Minibinder design against a putative Ca2+ sensor

A tryptophan sat among the aromatic and aliphatic side chains of a largely helical site on the target, a putative Ca2+ sensor from Bilateria. The starting binder, a two-helix protein of 63 residues, met this site mainly through its second helix.

Target sequence: MGSKQSKLKPKVLQDLQNNTDFTEDEIKKWYKCFMKDSPSGRISVDEFKKLYCRYFPLGDASKFAENVFRTFATDKNGYMDFREFMCGLHVTSRGTPDEKIAWAFSMYDLDGDGFIEKHEMIEMIAAVHKMVGFPTKRLTDDELTPEQRTEKIFLKMDKNNDGKLSVDEFLEGARQDPSVVRLVLGDHKFECK

Starting binder: MKKEKIIKYDLEILKQLEEIYDKVLKELKEESGGDDISIKIQLFKMIMRLAKMILKLEIVFVN

Predicted starting complex, target first:
């Protein structure tokens, strides 16, 4: 290696040790890999989207990928750095059920105000279905559009009927169903295989 | 009856997502030469975990 790439800054290492469950050795190992694959030290939203769109040929993953990138790249500058990458890796692979459900809430809460509005949920449901391509395959049979699915969800979870879900309503709704808890915990088992 | 058809439809979406996961993960591992530490592999896993979680939550909340 002839590169004079900067070493992992001690301040970033300490921050990751304090905010994730990764060890120093793990963080340093991931840093070497990250800088090898992304020598600029960051991943653009356009690079991220290109990686995804190739893998979903029957649909269009671009909107979902943008939404995911937004939850990682909190600086809103169109780039994800090493710290942001490691925080995302922590939550998605090692996070507690509550941490993972809270991150799911952040996927819906587009403006970050602590509430999910119907239009935000409609957008996310549509983005997932568009990524897989299923709305074009079976939608006319079941008549459940993203709008109709959102209405059913809010009828169950919007306790004060104000058209939006607080983080507490979302978490409570998720915890009320033992199958949701098992599904979130089951993500660890899929990972281990 | 109608709820059972909706559940089957949603479970088919999950099944296809898992098939995509397995196929693409295998291709990515082959591209990396067997190296388990790859940023592309981890980014793919992260997004797929989120997609599965969002869809599973939708299925439970709708049904």

All structures and outcomes here were computed, and none was checked by experiment. Each variant was made from the running best, initially the starting binder, and compared with it.

1. I37V+V60A shortened two binder side chains: I37 had touched target K29, W30 and C33, and V60 target D177 and V180. The ranking hardly moved, and neither change was kept. V37 still reached target W30 and C33, while A60 touched S179 and V180 and retained a backbone hydrogen bond to K156. The trimmed methyl groups probably contributed little.

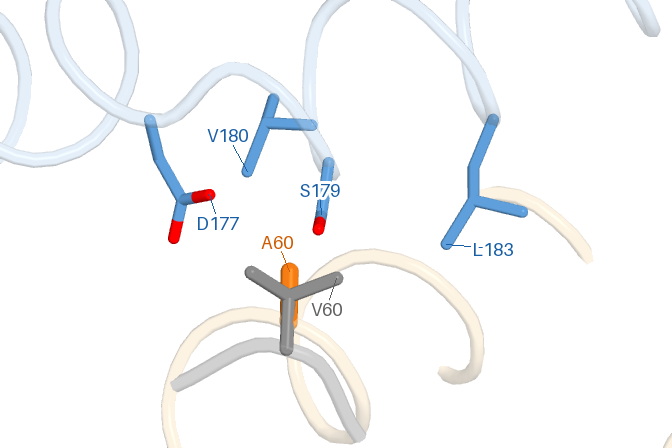
V60A near target D177, S179 and V180, with the old side chain gray, the new one orange and target residues blue. Each close-up shows one of several predicted models, with close polar atoms joined by dashes; the text goes by what most predictions agree on, which may be fewer bonds.

2. M46I+K56D replaced a methionine lying against target F72, F85, G88, L89 and T92, and a lysine salt-bridged to target D187. The pair came out ahead in the prediction and became the running best. I46 kept target F72, L89 and T92, and D56 stayed beside L183 without the bridge. Both positions lost partners, so their contacts did not explain the gain, and neither change could be credited alone.

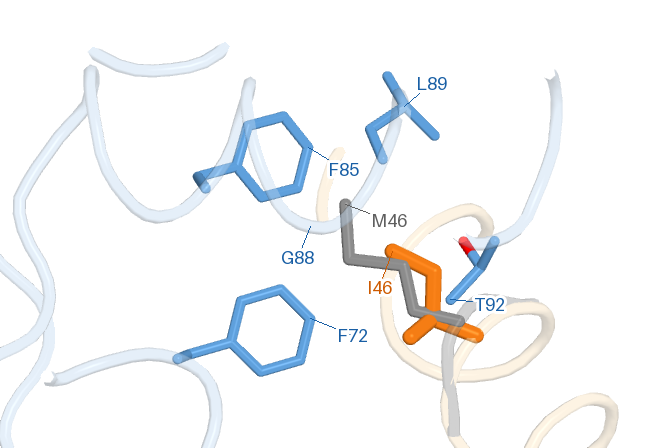
M46I among target F72, F85, L89 and T92.

3. I46L moved the branch point of the side chain facing target F72, L89 and T92. Predicted affinity was about the same, so isoleucine stayed. Leucine touched target F72 and T92 but not L89, suggesting that this hydrophobic patch accepted either shape.

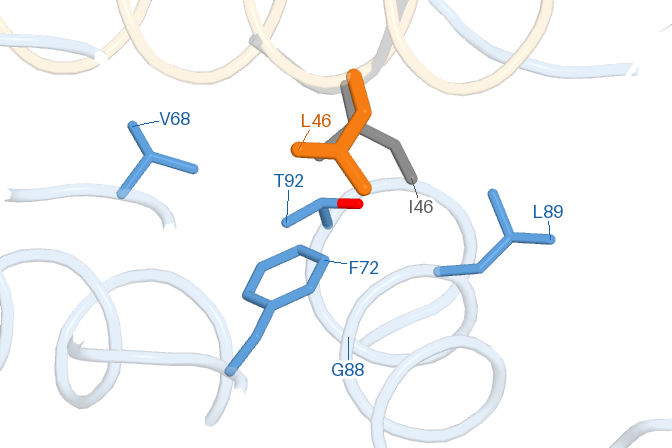
I46L beside target F72, L89 and T92.

4. E58R reversed the charge of a glutamate that rested on target I125, hydrogen-bonded to H129 and formed a salt bridge with R149. The calculation disfavored it. Arginine touched target I125, R149 and I153 but made neither polar bond. Placing its positive charge next to that of R149 was the likely cost.

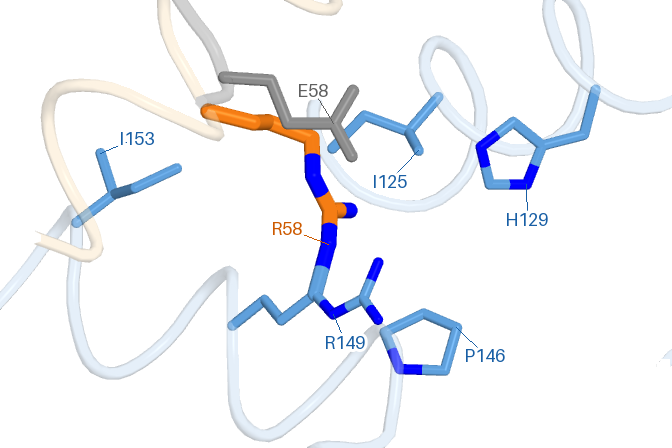
E58R near target I125, H129, R149 and I153.

5. I20F put an aromatic ring on the first helix, where isoleucine had touched target F56 and V132. This variant ranked lower and was dropped. Phenylalanine met target Y55, F56 and P57, while both it and binder Q16 lost contact with target V132. The smaller aliphatic side chain may have fitted better between F56 and V132.

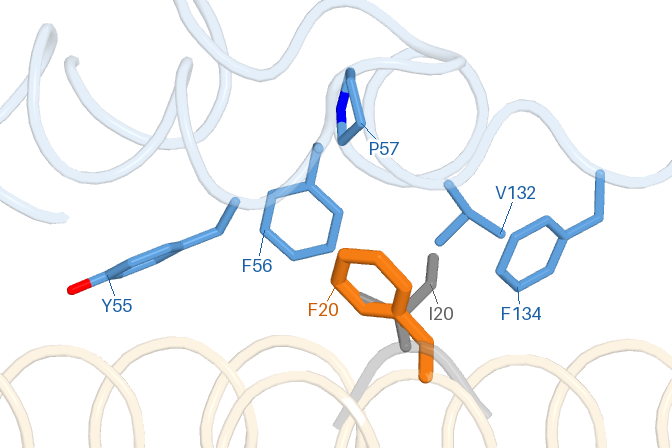
I20F with target Y55, F56, P57 and V132.

6. I47F+I54M replaced two isoleucines, the first against target Y52, F64 and A65, the second against target M107, Y108 and M124. Predicted affinity rose, and both changes were carried forward. Each position kept its partners, with F47 adding target F48, F56, V68 and M131, and M54 adding target F64 and A104. A broad ring and a longer, flexible chain plausibly filled the hydrophobic site more fully, though their separate shares were unknown.

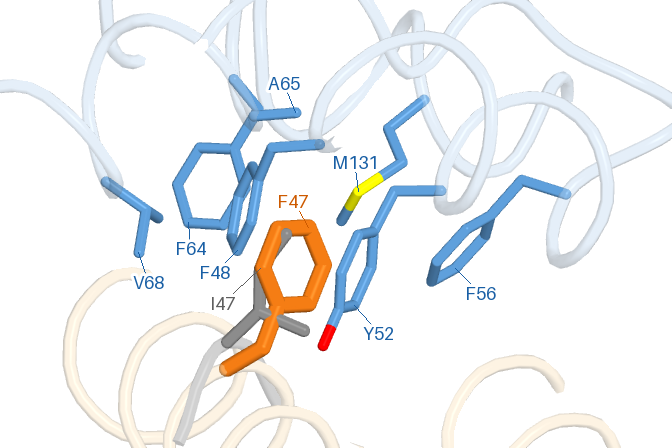
I47F among target F48, Y52, F56, F64 and M131.

7. I7V+E58I altered an isoleucine that only grazed target D142 and R149, and the glutamate bonded to target H129 and R149. The result was level with the running best, which stayed. V7 had no lasting contact, while I58 lay against target I125 and R149, and binder D10 gained a hydrogen bond to target H129. The glutamate's polar bonds thus seemed replaceable, perhaps because these contacts compensated.

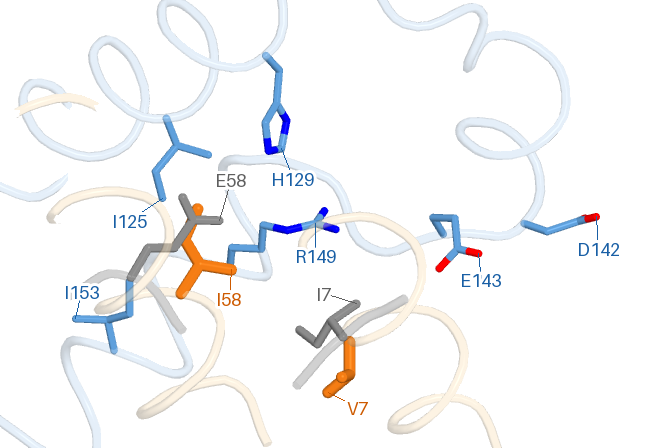
E58I and I7V with target I125, H129, D142 and R149.

8. Q16D+V24Q changed a glutamine touching target V132 and a valine touching target Y55. The pair came out behind in the prediction. D16 no longer held a steady contact, whereas Q24 remained on target Y55. Either a short, charged side chain near a nonpolar surface or an amide in place of a hydrophobic contact could have been responsible.

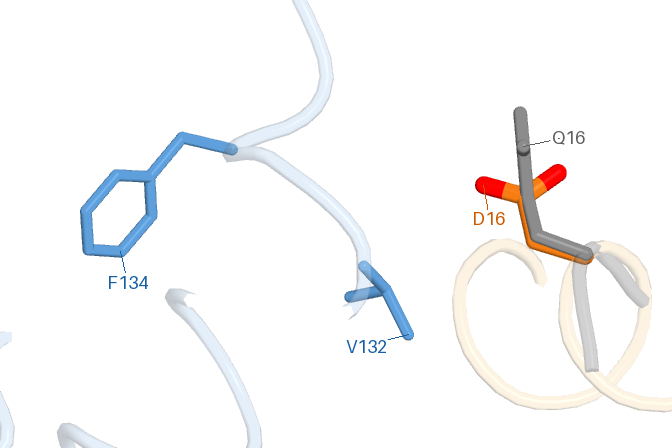
Q16D near target V132 and F134.

9. Q16F exchanged the same glutamine, beside target V132, for an aromatic residue. The calculation showed no clear preference, and glutamine was retained. The ring reached target L58, V132 and F134, but binder L17 lost its contact with target V132. Extra hydrophobic coverage here apparently brought no net benefit.

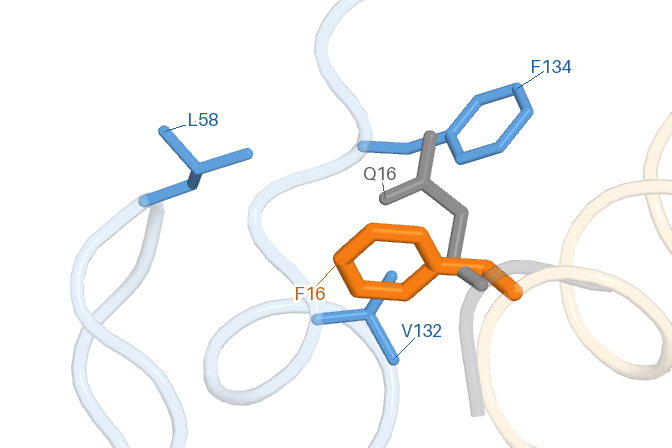
Q16F beside target L58, V132 and F134.

10. D10S+L43F replaced an aspartate salt-bridged to target R149 and a leucine nestled against target F72, M80 and F85. Predicted affinity fell. S10 made a hydrogen bond to R149 instead, and F43 added side-chain contacts with target F48 and Y52 but lost a backbone hydrogen bond involving Y52. The missing charge pair, crowding by the ring, or both may have accounted for the drop.

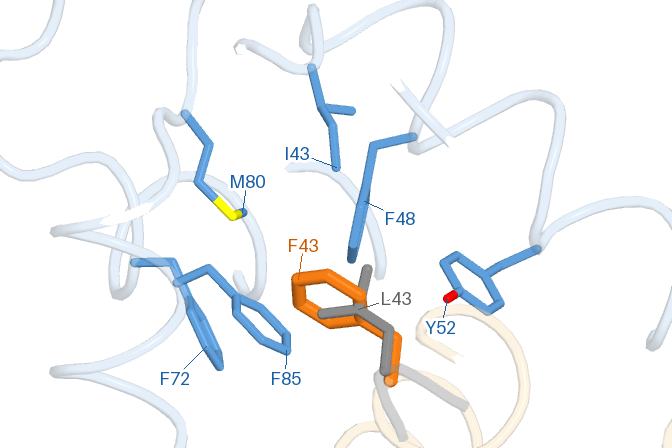
L43F among target F48, Y52, F72, M80 and F85.

11. E18D+N63Q shortened a glutamate salt-bridged to target K189 and lengthened the binder's last residue, which merely brushed target K156. The variant ranked about even and was not adopted. D18 had no persistent partner and Q63 remained marginal, so neither position appeared to carry much of the interface.

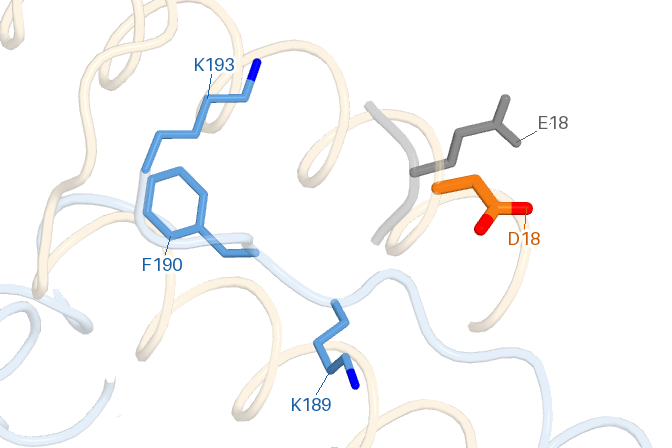
E18D near target K189, F190 and K193.

12. E18D alone shortened that same partner of target K189. Predicted affinity was essentially unchanged, leaving the running best in place. This time aspartate kept the salt bridge, and binder Y21 gained a hydrogen bond to the backbone of target K189. Similar outcomes with and without the bridge suggested that it mattered little.

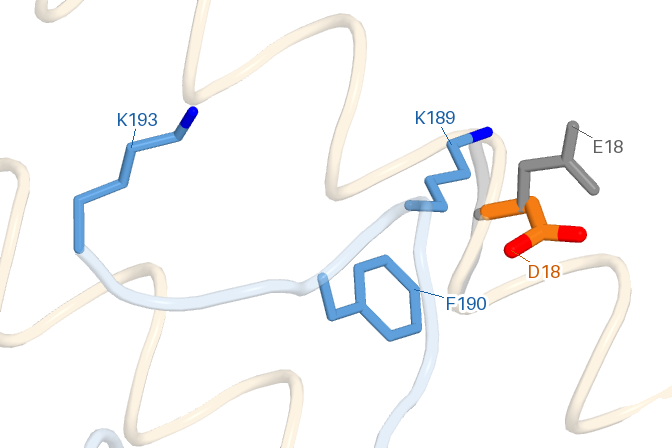
E18D alongside target K189, F190 and K193.

13. F47K+E58D changed the ring surrounded by target F48, Y52, F56, F64, A65, V68 and M131, along with the glutamate bonded to target H129 and R149. The variant ranked far lower. K47 lost target F56, V68 and M131, while D58 kept the R149 bridge but not the H129 hydrogen bond. Burying a charge among nonpolar residues was the likelier cause, since position 58 had tolerated losing its polar bonds in variant 7, but neither change was tested alone.

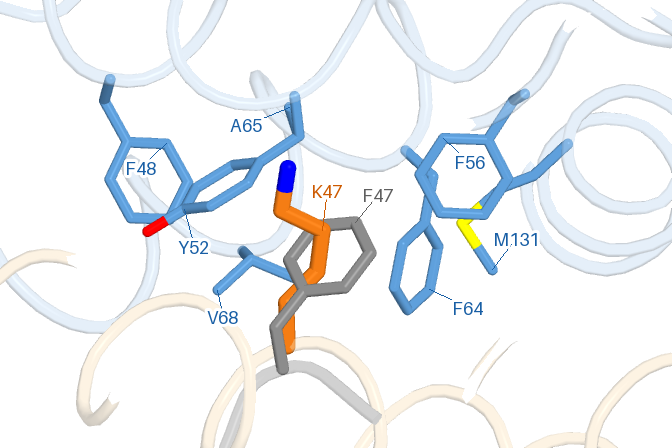
F47K among target F48, Y52, F56, F64 and V68.

14. D56I+F61S replaced an aspartate at the fringe of target L183 and a phenylalanine lying on target I153, M157, F170 and A174. The prediction was roughly a tie, and the running best stood. I56 touched target S179, and S61 kept only target I153. Either the ring mattered less than its contacts implied, or the new isoleucine offset its loss.

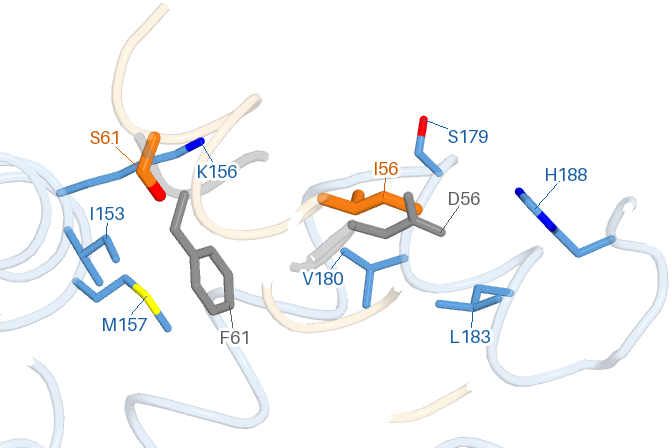
F61S and D56I with target I153, M157, S179 and L183.

15. F61M put a flexible chain in place of that ring on target I153, M157, F170 and A174. It ranked about the same, so phenylalanine remained. Methionine traded target A174 for Y108, kept the other three and lost a backbone hydrogen bond to target K156. Aromatic character seemed unnecessary here.

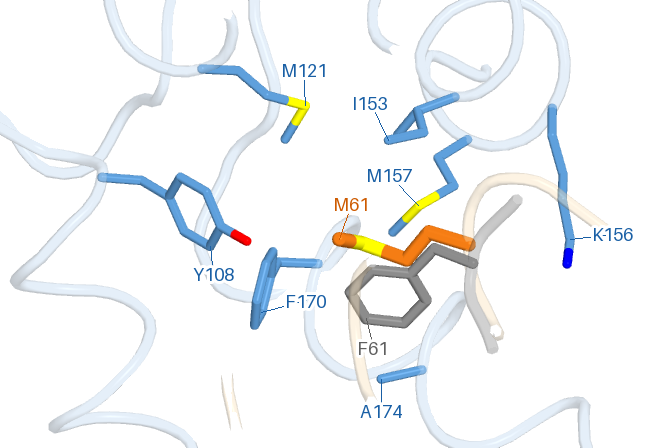
F61M near target Y108, I153, M157 and F170.

16. L50Q introduced an amide where leucine had touched target V68 and W103, the tryptophan amid the site's nonpolar residues. The calculation favored it, and it became the running best. Q50 hydrogen-bonded to target Y52 and T92 and lay against F64 and W103. Those two hydroxyl-bearing residues probably gave the amide the partners it needed in otherwise nonpolar surroundings. The binder also shifted in the site, its Y9 gaining a hydrogen bond to target H129, so the benefit may not have been purely local.

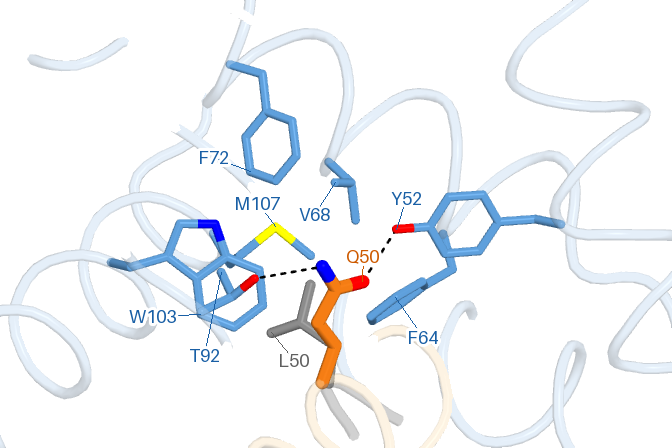
L50Q among target Y52, F64, V68, T92 and W103.

17. V24L+V62L enlarged two valines, one against target Y55 and P57, the other against target R149, K152 and I153. Predicted affinity fell sharply, and the pair was discarded. Both leucines kept the same partners, so the local contacts did not explain the fall. Elsewhere, binder Y9 lost target H129 and L144, hinting that added bulk at one or both positions had displaced the first helix.

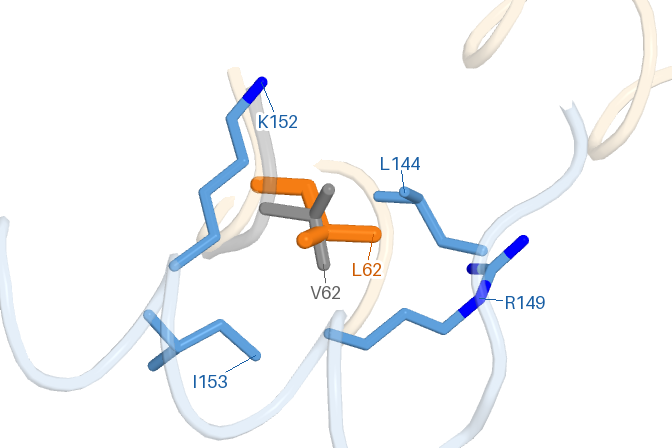
V62L beside target L144, R149, K152 and I153.

The best design overall was variant 16, which carried M46I+I47F+L50Q+I54M+K56D. It ranked far higher than the starting binder, and its interface was predicted with confidence.

Final binder: MKKEKIIKYDLEILKQLEEIYDKVLKELKEESGGDDISIKIQLFKIFMRQAKMMLDLEIVFVN

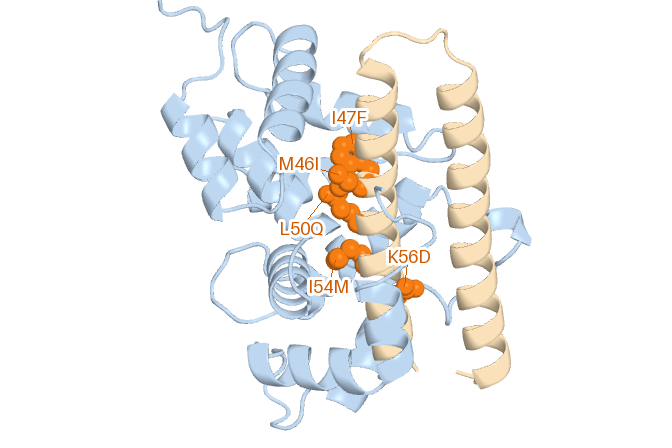
The whole final complex, with the target pale blue, the binder pale orange and side chains that differ from the start as orange spheres.

The predictions favored a second helix with a mostly hydrophobic face, built on binder positions 43, 46, 47, 50 and 54. Leucine suited 43, and isoleucine or leucine suited 46. Phenylalanine at 47 and methionine at 54 were favored as a pair: in the final model, the ring met target L51, Y52, Y55 and F56, and the methionine reached the pocket around target W103, M107 and M124. Position 50 was the polar exception, where the calculation preferred a glutamine able to bond with target Y52 and T92.

Around this core, the favored design kept compact, branched side chains at binder positions 20, 24 and 62, and acids at 10 and 58 facing target R149, although isoleucine was also tolerated at 58. Binder positions 18 and 61 accepted the substitutions tried. The predictions argued against a positive charge at 58 and a phenylalanine at 20. With less certainty, because the changes came in pairs, they also argued against lysine at 47, serine at 10, aspartate at 16, and larger side chains at 24, 43 or 62.